The target was a DUF1934 domain-containing protein from Fusobacterium. Its site consisted mainly of β-strands and their connecting loops, including an exposed strand edge near the C-terminus.

Target sequence: MEGELKENIENINFFLKNSQNEYSIKLENKELSLIRNSENKLNINLKFNGEKNNFFYEIENFKQNFLVLGEKYSYNIKNKSFEFSYLLLDENHDEINKITITVEQL

The starting design was a 90-residue minibinder that laid one strand along this edge and its second helix across a neighbouring surface.

Starting sequence: MSLEERIAELKEEIRELEKAVIIMRQNNKDLTMTLRLLDEDAEDAPPPTFEPTPPGYNAGDMYLEAKVRLEIARERLRELERERERGRGN

Backbone model:
């Protein structure tokens, strides 16, 4: 086994801050909210059920709609780490990037 | 700078942004970022950390930014072209 994974974790609430960025990562009811506050704000919601979600990206009061697809999340008990991944899609629903974010407790 | 020079400059910016979007669609990338939690009572918040492959973690942001900046540039071009038409008419 690649460490002990807790696939049925139901609640995660992380707030991380440094001088450039604030991240809020919340998991509730198998849905994940990722908010990054910086010069350009990201607010992404993921459902991890095969359903694609819209989000807005804004620069200088211009917003555009984009598409994401949650892939998976897990919690590794031994490493005290939470990991999730999603796909950024284009307007034809083709993959542009796969993003994996790991939050580690030390 | 003249109106025609401003239009030409903006058209070049649009062309470069269109090329960037095409390149990003062709270069599908897996990106990994690691965020480290430290003691919440620490004087400084921990910086996020990430795995270094590839350089420039913001590749996902780059696509988003290019697409939004492309729309901004296209809207500005439409505005300048309307301005040019007013100057040629009455």
């Amino acid at each position: 086994m690649e460490g002990e994974l807790k696939e049925n974790i139901e609640n995660i609430n992380f707030f991380l801050k440094n001088s450039q960025n604030e991240y809020s990562i919340k998991l509730e009811n198998k849905e994940l909210s990722l908010i990054r506050n910086s010069e350009n704000k990201l607010n992404i919601n993921l459902k991890f059920n095969g359903e694609k979600n819209n989000f807005f990206y804004e620069i200088e009061n211009f917003k555009q709609n984009f598409l994401v697809l949650g892939e998976k999340y897990s919690y590794n008990i031994k490493n005290k780490s939470f990991e999730f991944s999603y796909l950024l899609l284009d307007e034809n629903h083709d993959e542009i990037n796969k993003i994996t974010i790991t939050v580690e407790q030390l | 700078m003249s109106l025609e020079e401003r239009i030409a400059e903006l058209k070049e910016e649009i062309r470069e942004l269109e090329k960037a979007v095409i390149i990003m669609r062709q270069n599908n990338k897996d990106l990994t970022m690691t965020l480290r939690l430290l003691d919440e009572d620490a004087e400084d918040a921990p910086p996020p950390t990430f795995e270094p492959t590839p350089p420039g973690y913001n590749a996902g942001d780059m696509y988003l930014e290019a697409k939004v900046r492309l729309e901004i540039a296209r809207e500005r071009l439409r505005e300048l072209e309307r301005e040019r038409e007013r100057g040629r008419g009455n």

All structures and binding outcomes described here were computed, and none was measured. Each candidate was compared with the parent sequence, meaning the best design at that point.

Leu35Ala left the design a weaker predicted binder. In the binder's first strand, Leu35 had rested against target Leu16, Tyr23 and Val103 while its backbone paired with Thr102 and Glu104. The candidate could not be placed reliably on the target, plausibly because a methyl group was too small to cover this hydrophobic patch.

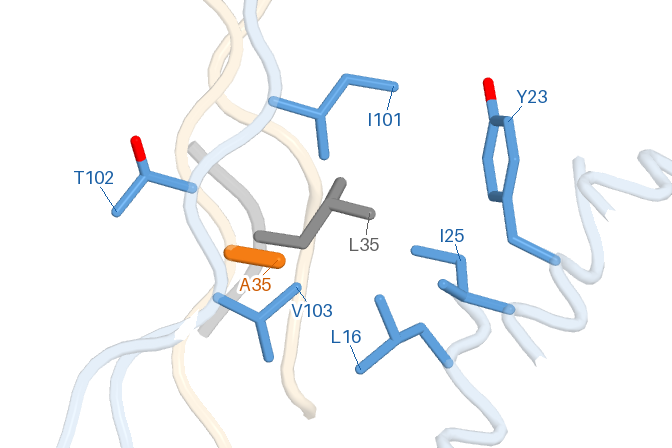
Leu35Ala is shown with the old side chain gray, the new one orange, and target residues including Leu16, Tyr23 and Val103 blue. The close-ups each come from a single predicted structure, whose polar contacts are dashed; the text counts only contacts that most of the models share.

Once Lys67Met was in the sequence, predicted affinity was much lower. Lys67, in the binder's second helix, had lain against target Phe66 and formed a salt bridge with Glu91. No dependable binding mode emerged for the candidate. Methionine is similarly long but uncharged, which suggested that the charge mattered.

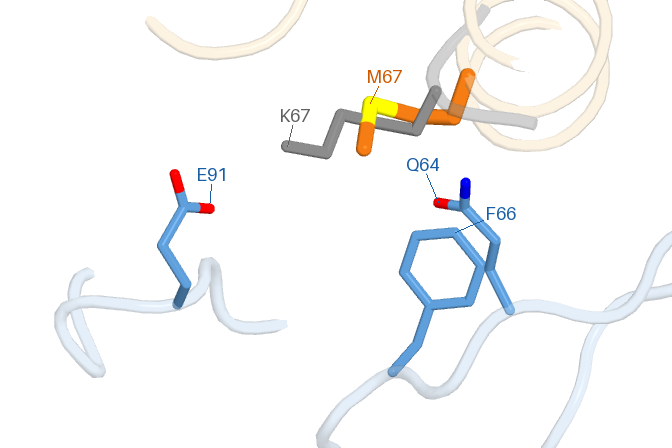
Lys67Met is laid onto the earlier design's pose beside target Gln64, Phe66 and Glu91.

When Leu64Lys/Lys67Arg was made, modelled recognition of the target deteriorated sharply. In the second helix, Leu64 had sat among target Phe55, Tyr57, Phe66 and Leu88, and binder Lys67 had paired with target Glu91. The new complex was uncertain. Burying a charge at position 64 seemed the likelier cause, since arginine kept position 67 positive, but the mutations were not separated.

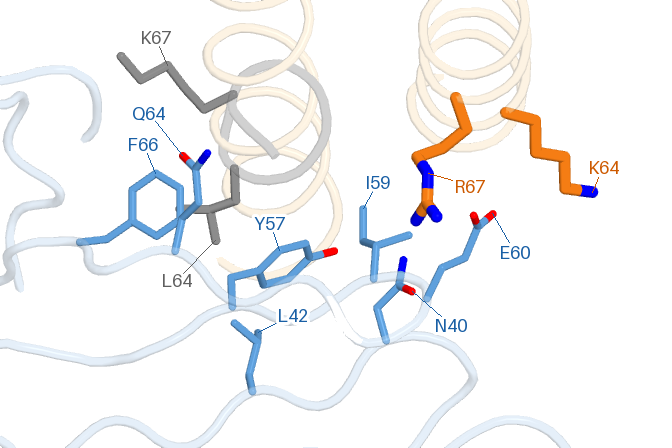
Leu64Lys/Lys67Arg is superimposed on the earlier design's pose near target Tyr57, Ile59, Gln64 and Phe66.

Thr34His made the design a far weaker binder in the prediction. Thr34, in the first strand, had contacted target Glu104, and the histidine candidate had no well-defined placement. Threonine's β-branched side chain favours an extended backbone, so it may have supported the strand pairing on either side.

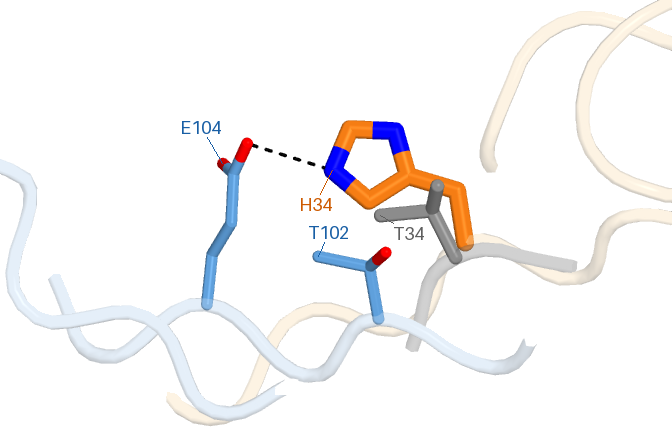
Thr34His is shown with target Thr102 and Glu104.

With Leu31Gln in the sequence, computed affinity was higher, and the mutation was carried forward. Leu31, in the first strand, had touched target Asn97 and Ile99. Glutamine kept the Ile99 contact and the backbone hydrogen bonds to target Lys98 and Thr100, while binder Leu37 lost its backbone bond to target Leu106. These contacts did not explain the gain, although a polar side chain may have suited a partly exposed position.

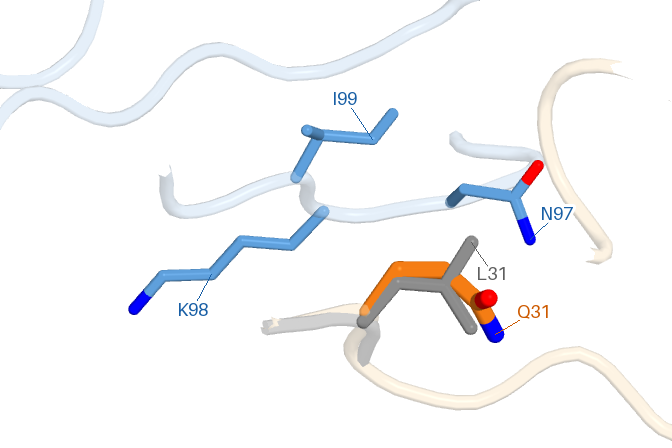
Leu31Gln is shown beside target Asn97, Lys98 and Ile99.

When Leu37Gln was introduced, predicted recognition deteriorated. At the end of the first strand, Leu37 had reached target Phe14, Leu16, Val103, Glu104 and Gln105. Glutamine nestled only against Leu16, though its backbone bonded to target Glu104 and Leu106, and binder Arg25 lost its salt bridge to target Glu91. Reduced hydrophobic contact probably outweighed the regained backbone bond.

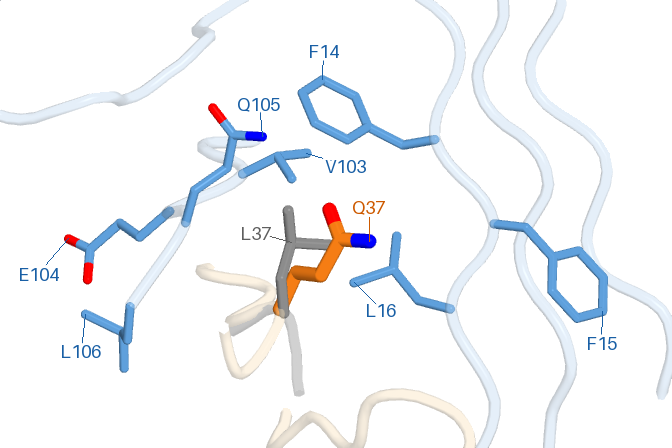
Leu37Gln is shown among target Phe14, Leu16, Val103, Glu104 and Leu106.

Met33Trp left a much weaker predicted binder. Both side chains at this first-strand position met target Tyr23 and Ile101, and backbone pairing with Thr100 and Thr102 persisted, but binder Arg25 lost its salt bridge to target Glu91. The local contacts did not account for so large a loss; the rigid indole may have fitted less comfortably than flexible methionine.

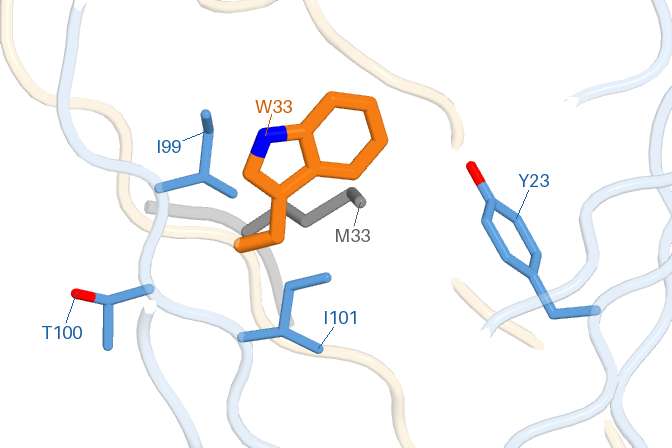
Met33Trp is shown with target Tyr23, Ile99, Thr100 and Ile101.

Once Ala59Pro was present, modelled affinity was higher. Ala59, in a binder loop, had made no consistent contact with the target, whereas proline lay against target Ile99. Its ring added nonpolar contact and may also have stiffened the loop leading into the second helix. The parent sequence now carried Leu31Gln/Ala59Pro.

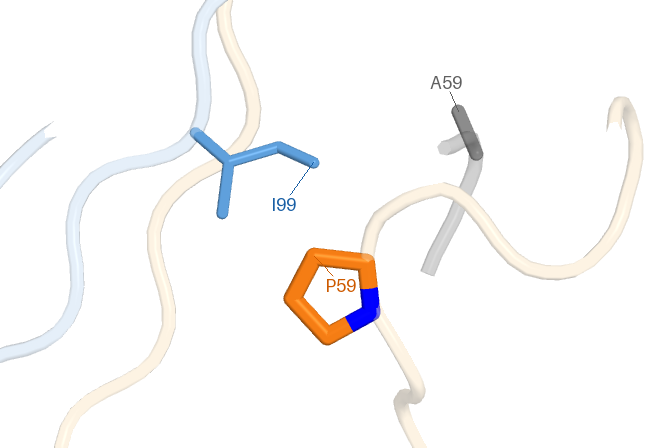
Ala59Pro is shown beside target Ile99, with the old binder laid onto the new pose.

When Met33Trp was made in this new parent sequence, computed recognition again deteriorated greatly. Tryptophan retained methionine's contacts with target Tyr23 and Ile101, and binder Asn58 gained a hydrogen bond to that tyrosine. However, binder Asn28, Lys29 and Lys67 lost interactions with target Glu95, Asn97 and Glu91, respectively. The distant losses suggested that the bulky ring shifted the binder's seating.

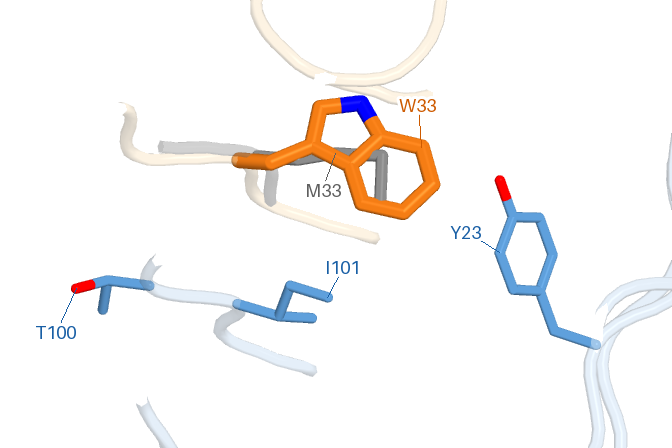
Met33Trp is shown against target Tyr23, Thr100 and Ile101.

Leu35Phe produced a weaker binder in the model. The ring kept leucine's contacts and also reached target Ile25 and Ile101. Elsewhere, binder Asn58 and Asp61 gained contacts, but Asn28 and Pro47 lost some, and Pro48 lost its backbone bond to target Lys17. The extra volume perhaps came at the expense of the surrounding loops.

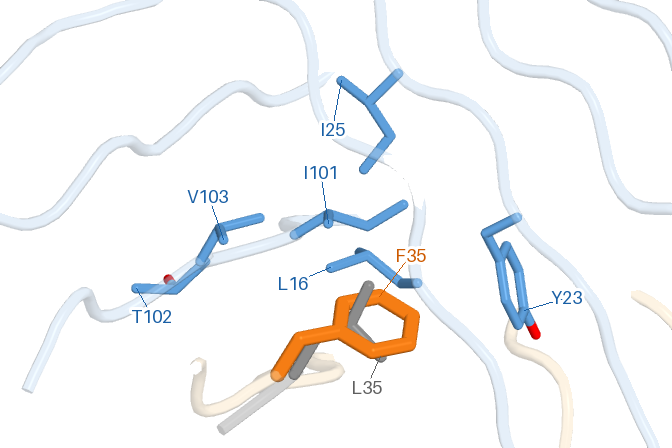
Leu35Phe is shown among target Leu16, Tyr23, Ile25, Ile101 and Val103.

With Leu35His in place, expected affinity was far lower. Histidine preserved the strand pairing and the contacts with target Leu16 and Tyr23, but no longer reached Val103. Binder Arg25, Pro48 and Asn58 also lost interactions. A polar ring probably suited this hydrophobic patch poorly, and together with alanine and phenylalanine it pointed to a preference for a medium-sized aliphatic residue.

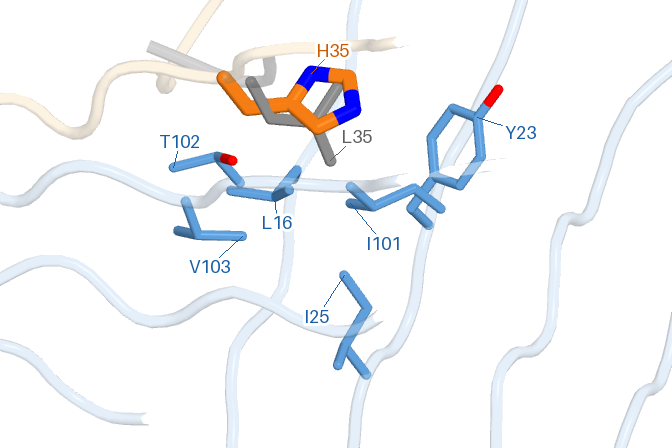
Leu35His is shown near target Leu16, Tyr23 and Val103.

When Gln31Val was made, predicted recognition deteriorated. In this background both residues engaged the target only through backbone bonds to Lys98 and Thr100. Changes elsewhere were mixed, with gains at binder Lys29, Asp61 and Val68 and losses at Asn28, Pro47 and Pro48. The contacts gave no clear cause, but glutamine had now outperformed both leucine and valine, consistent with a polar preference.

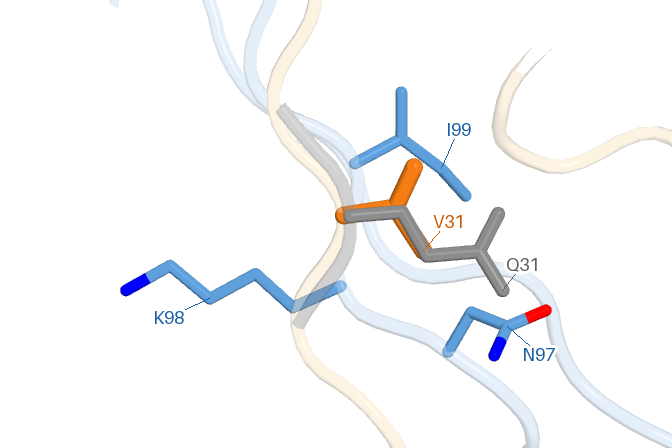
Gln31Val is shown alongside target Asn97, Lys98 and Ile99.

Pro47Leu left the design about an equally good predicted binder. The loop proline had touched target Phe15, and leucine touched both Phe15 and Lys17. The added contact brought no evident benefit, and the parent sequence kept proline.

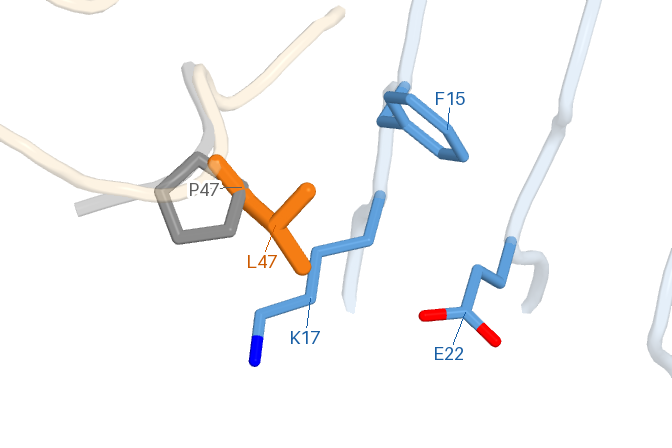
Pro47Leu is shown with target Phe15, Lys17 and Glu22.

Once Arg25Glu was in the sequence, computed affinity was much lower. From the binder's first helix, Arg25 had formed salt bridges with target Asp90 and Glu91 and leaned on Ile96. The candidate had no reliable bound arrangement, most likely because charge reversal turned attraction to this acidic pair into repulsion.

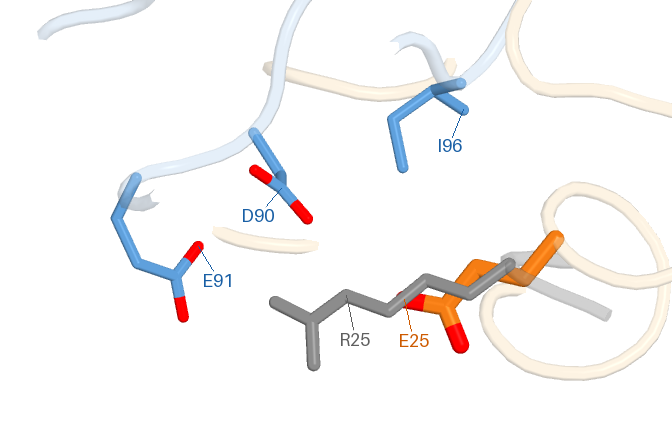
Arg25Glu is laid onto the earlier design's pose beside target Asp90, Glu91 and Ile96.

When Thr34Lys was introduced, modelled recognition deteriorated. Threonine had rested against target Glu104, whereas lysine only grazed Thr102 and Glu104 and formed no salt bridge despite its complementary charge. Binder Asn58 gained a hydrogen bond to target Tyr23, which did not compensate. As with histidine, losing a compact, strand-favouring residue was a plausible cause.

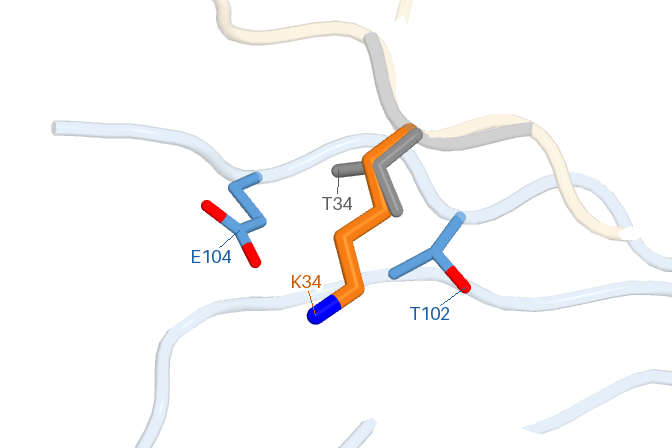
Thr34Lys is shown next to target Thr102 and Glu104.

Asn28Pro/Pro52Glu left the design a stronger predicted binder, and both mutations were kept. In the loop before the first strand, Pro28 still touched target Glu95 but gave up asparagine's hydrogen bond to that residue's backbone and its contact with Ile96. In the second strand, Pro52 had only brushed target Asn18, whereas Glu52 hydrogen-bonded to target Asn18 and Asn21. Binder Lys29 also gained backbone bonds to target Ile96 and Lys98, and binder Leu35 reached target Ile101. Proline may have organised the start of the strand while glutamate added a polar anchor, but neither was tested alone.

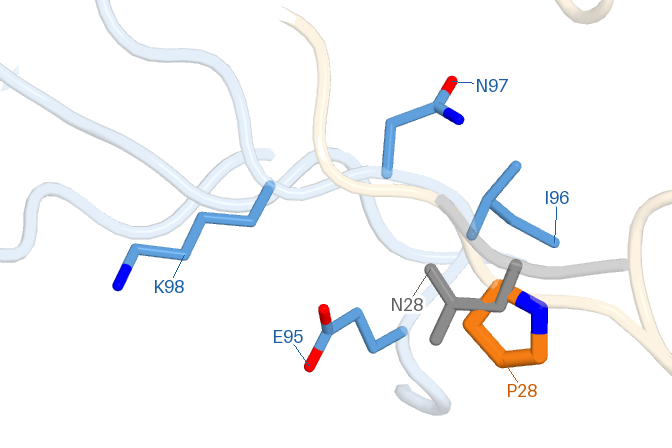
Asn28Pro is shown with target Glu95, Ile96, Asn97 and Lys98.

The best design overall carried Asn28Pro/Leu31Gln/Pro52Glu/Ala59Pro and was predicted to bind far better than the start, with a confidently modelled interface.

Final sequence: MSLEERIAELKEEIRELEKAVIIMRQNPKDQTMTLRLLDEDAEDAPPPTFEETPPGYNPGDMYLEAKVRLEIARERLRELERERERGRGN

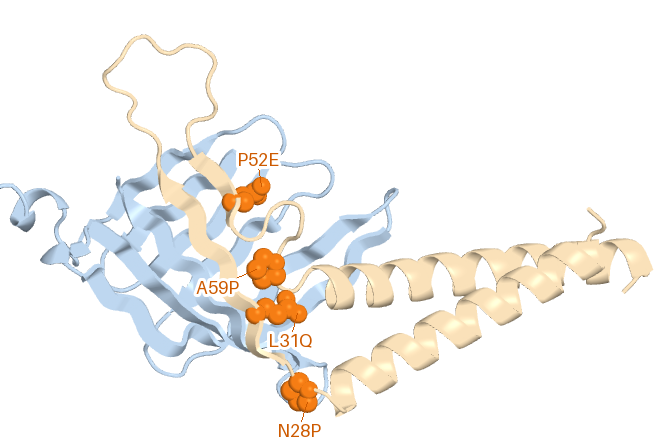
The whole final complex is shown with the target pale blue, the binder pale orange, and side chains that differ from the start as orange spheres.

Taken together, the predictions favoured a binder whose residues 29 to 37 paired with the target's backbone from Ile96 to Glu104. Along that binder strand they favoured flexible, nonpolar Met33 and aliphatic Leu35 and Leu37 for the hydrophobic surface, with compact Thr34 and polar Gln31. On the second helix, Leu64 and its unvaried neighbours Tyr63, Val68 and Ile72 covered the target's aromatic patch around Tyr57, Phe62 and Phe66. Positive charges at binder positions 25 and 67 complemented the target's acidic Asp90 and Glu91. Around this core, the models preferred binder Pro59 and, as a pair, Pro28 and Glu52. They disfavoured large rings at 33 or 35, a very small residue at 35, polar replacements at 35 or 37, histidine or lysine at 34, loss of the positive charge at 25 or 67, and probably a buried charge at 64.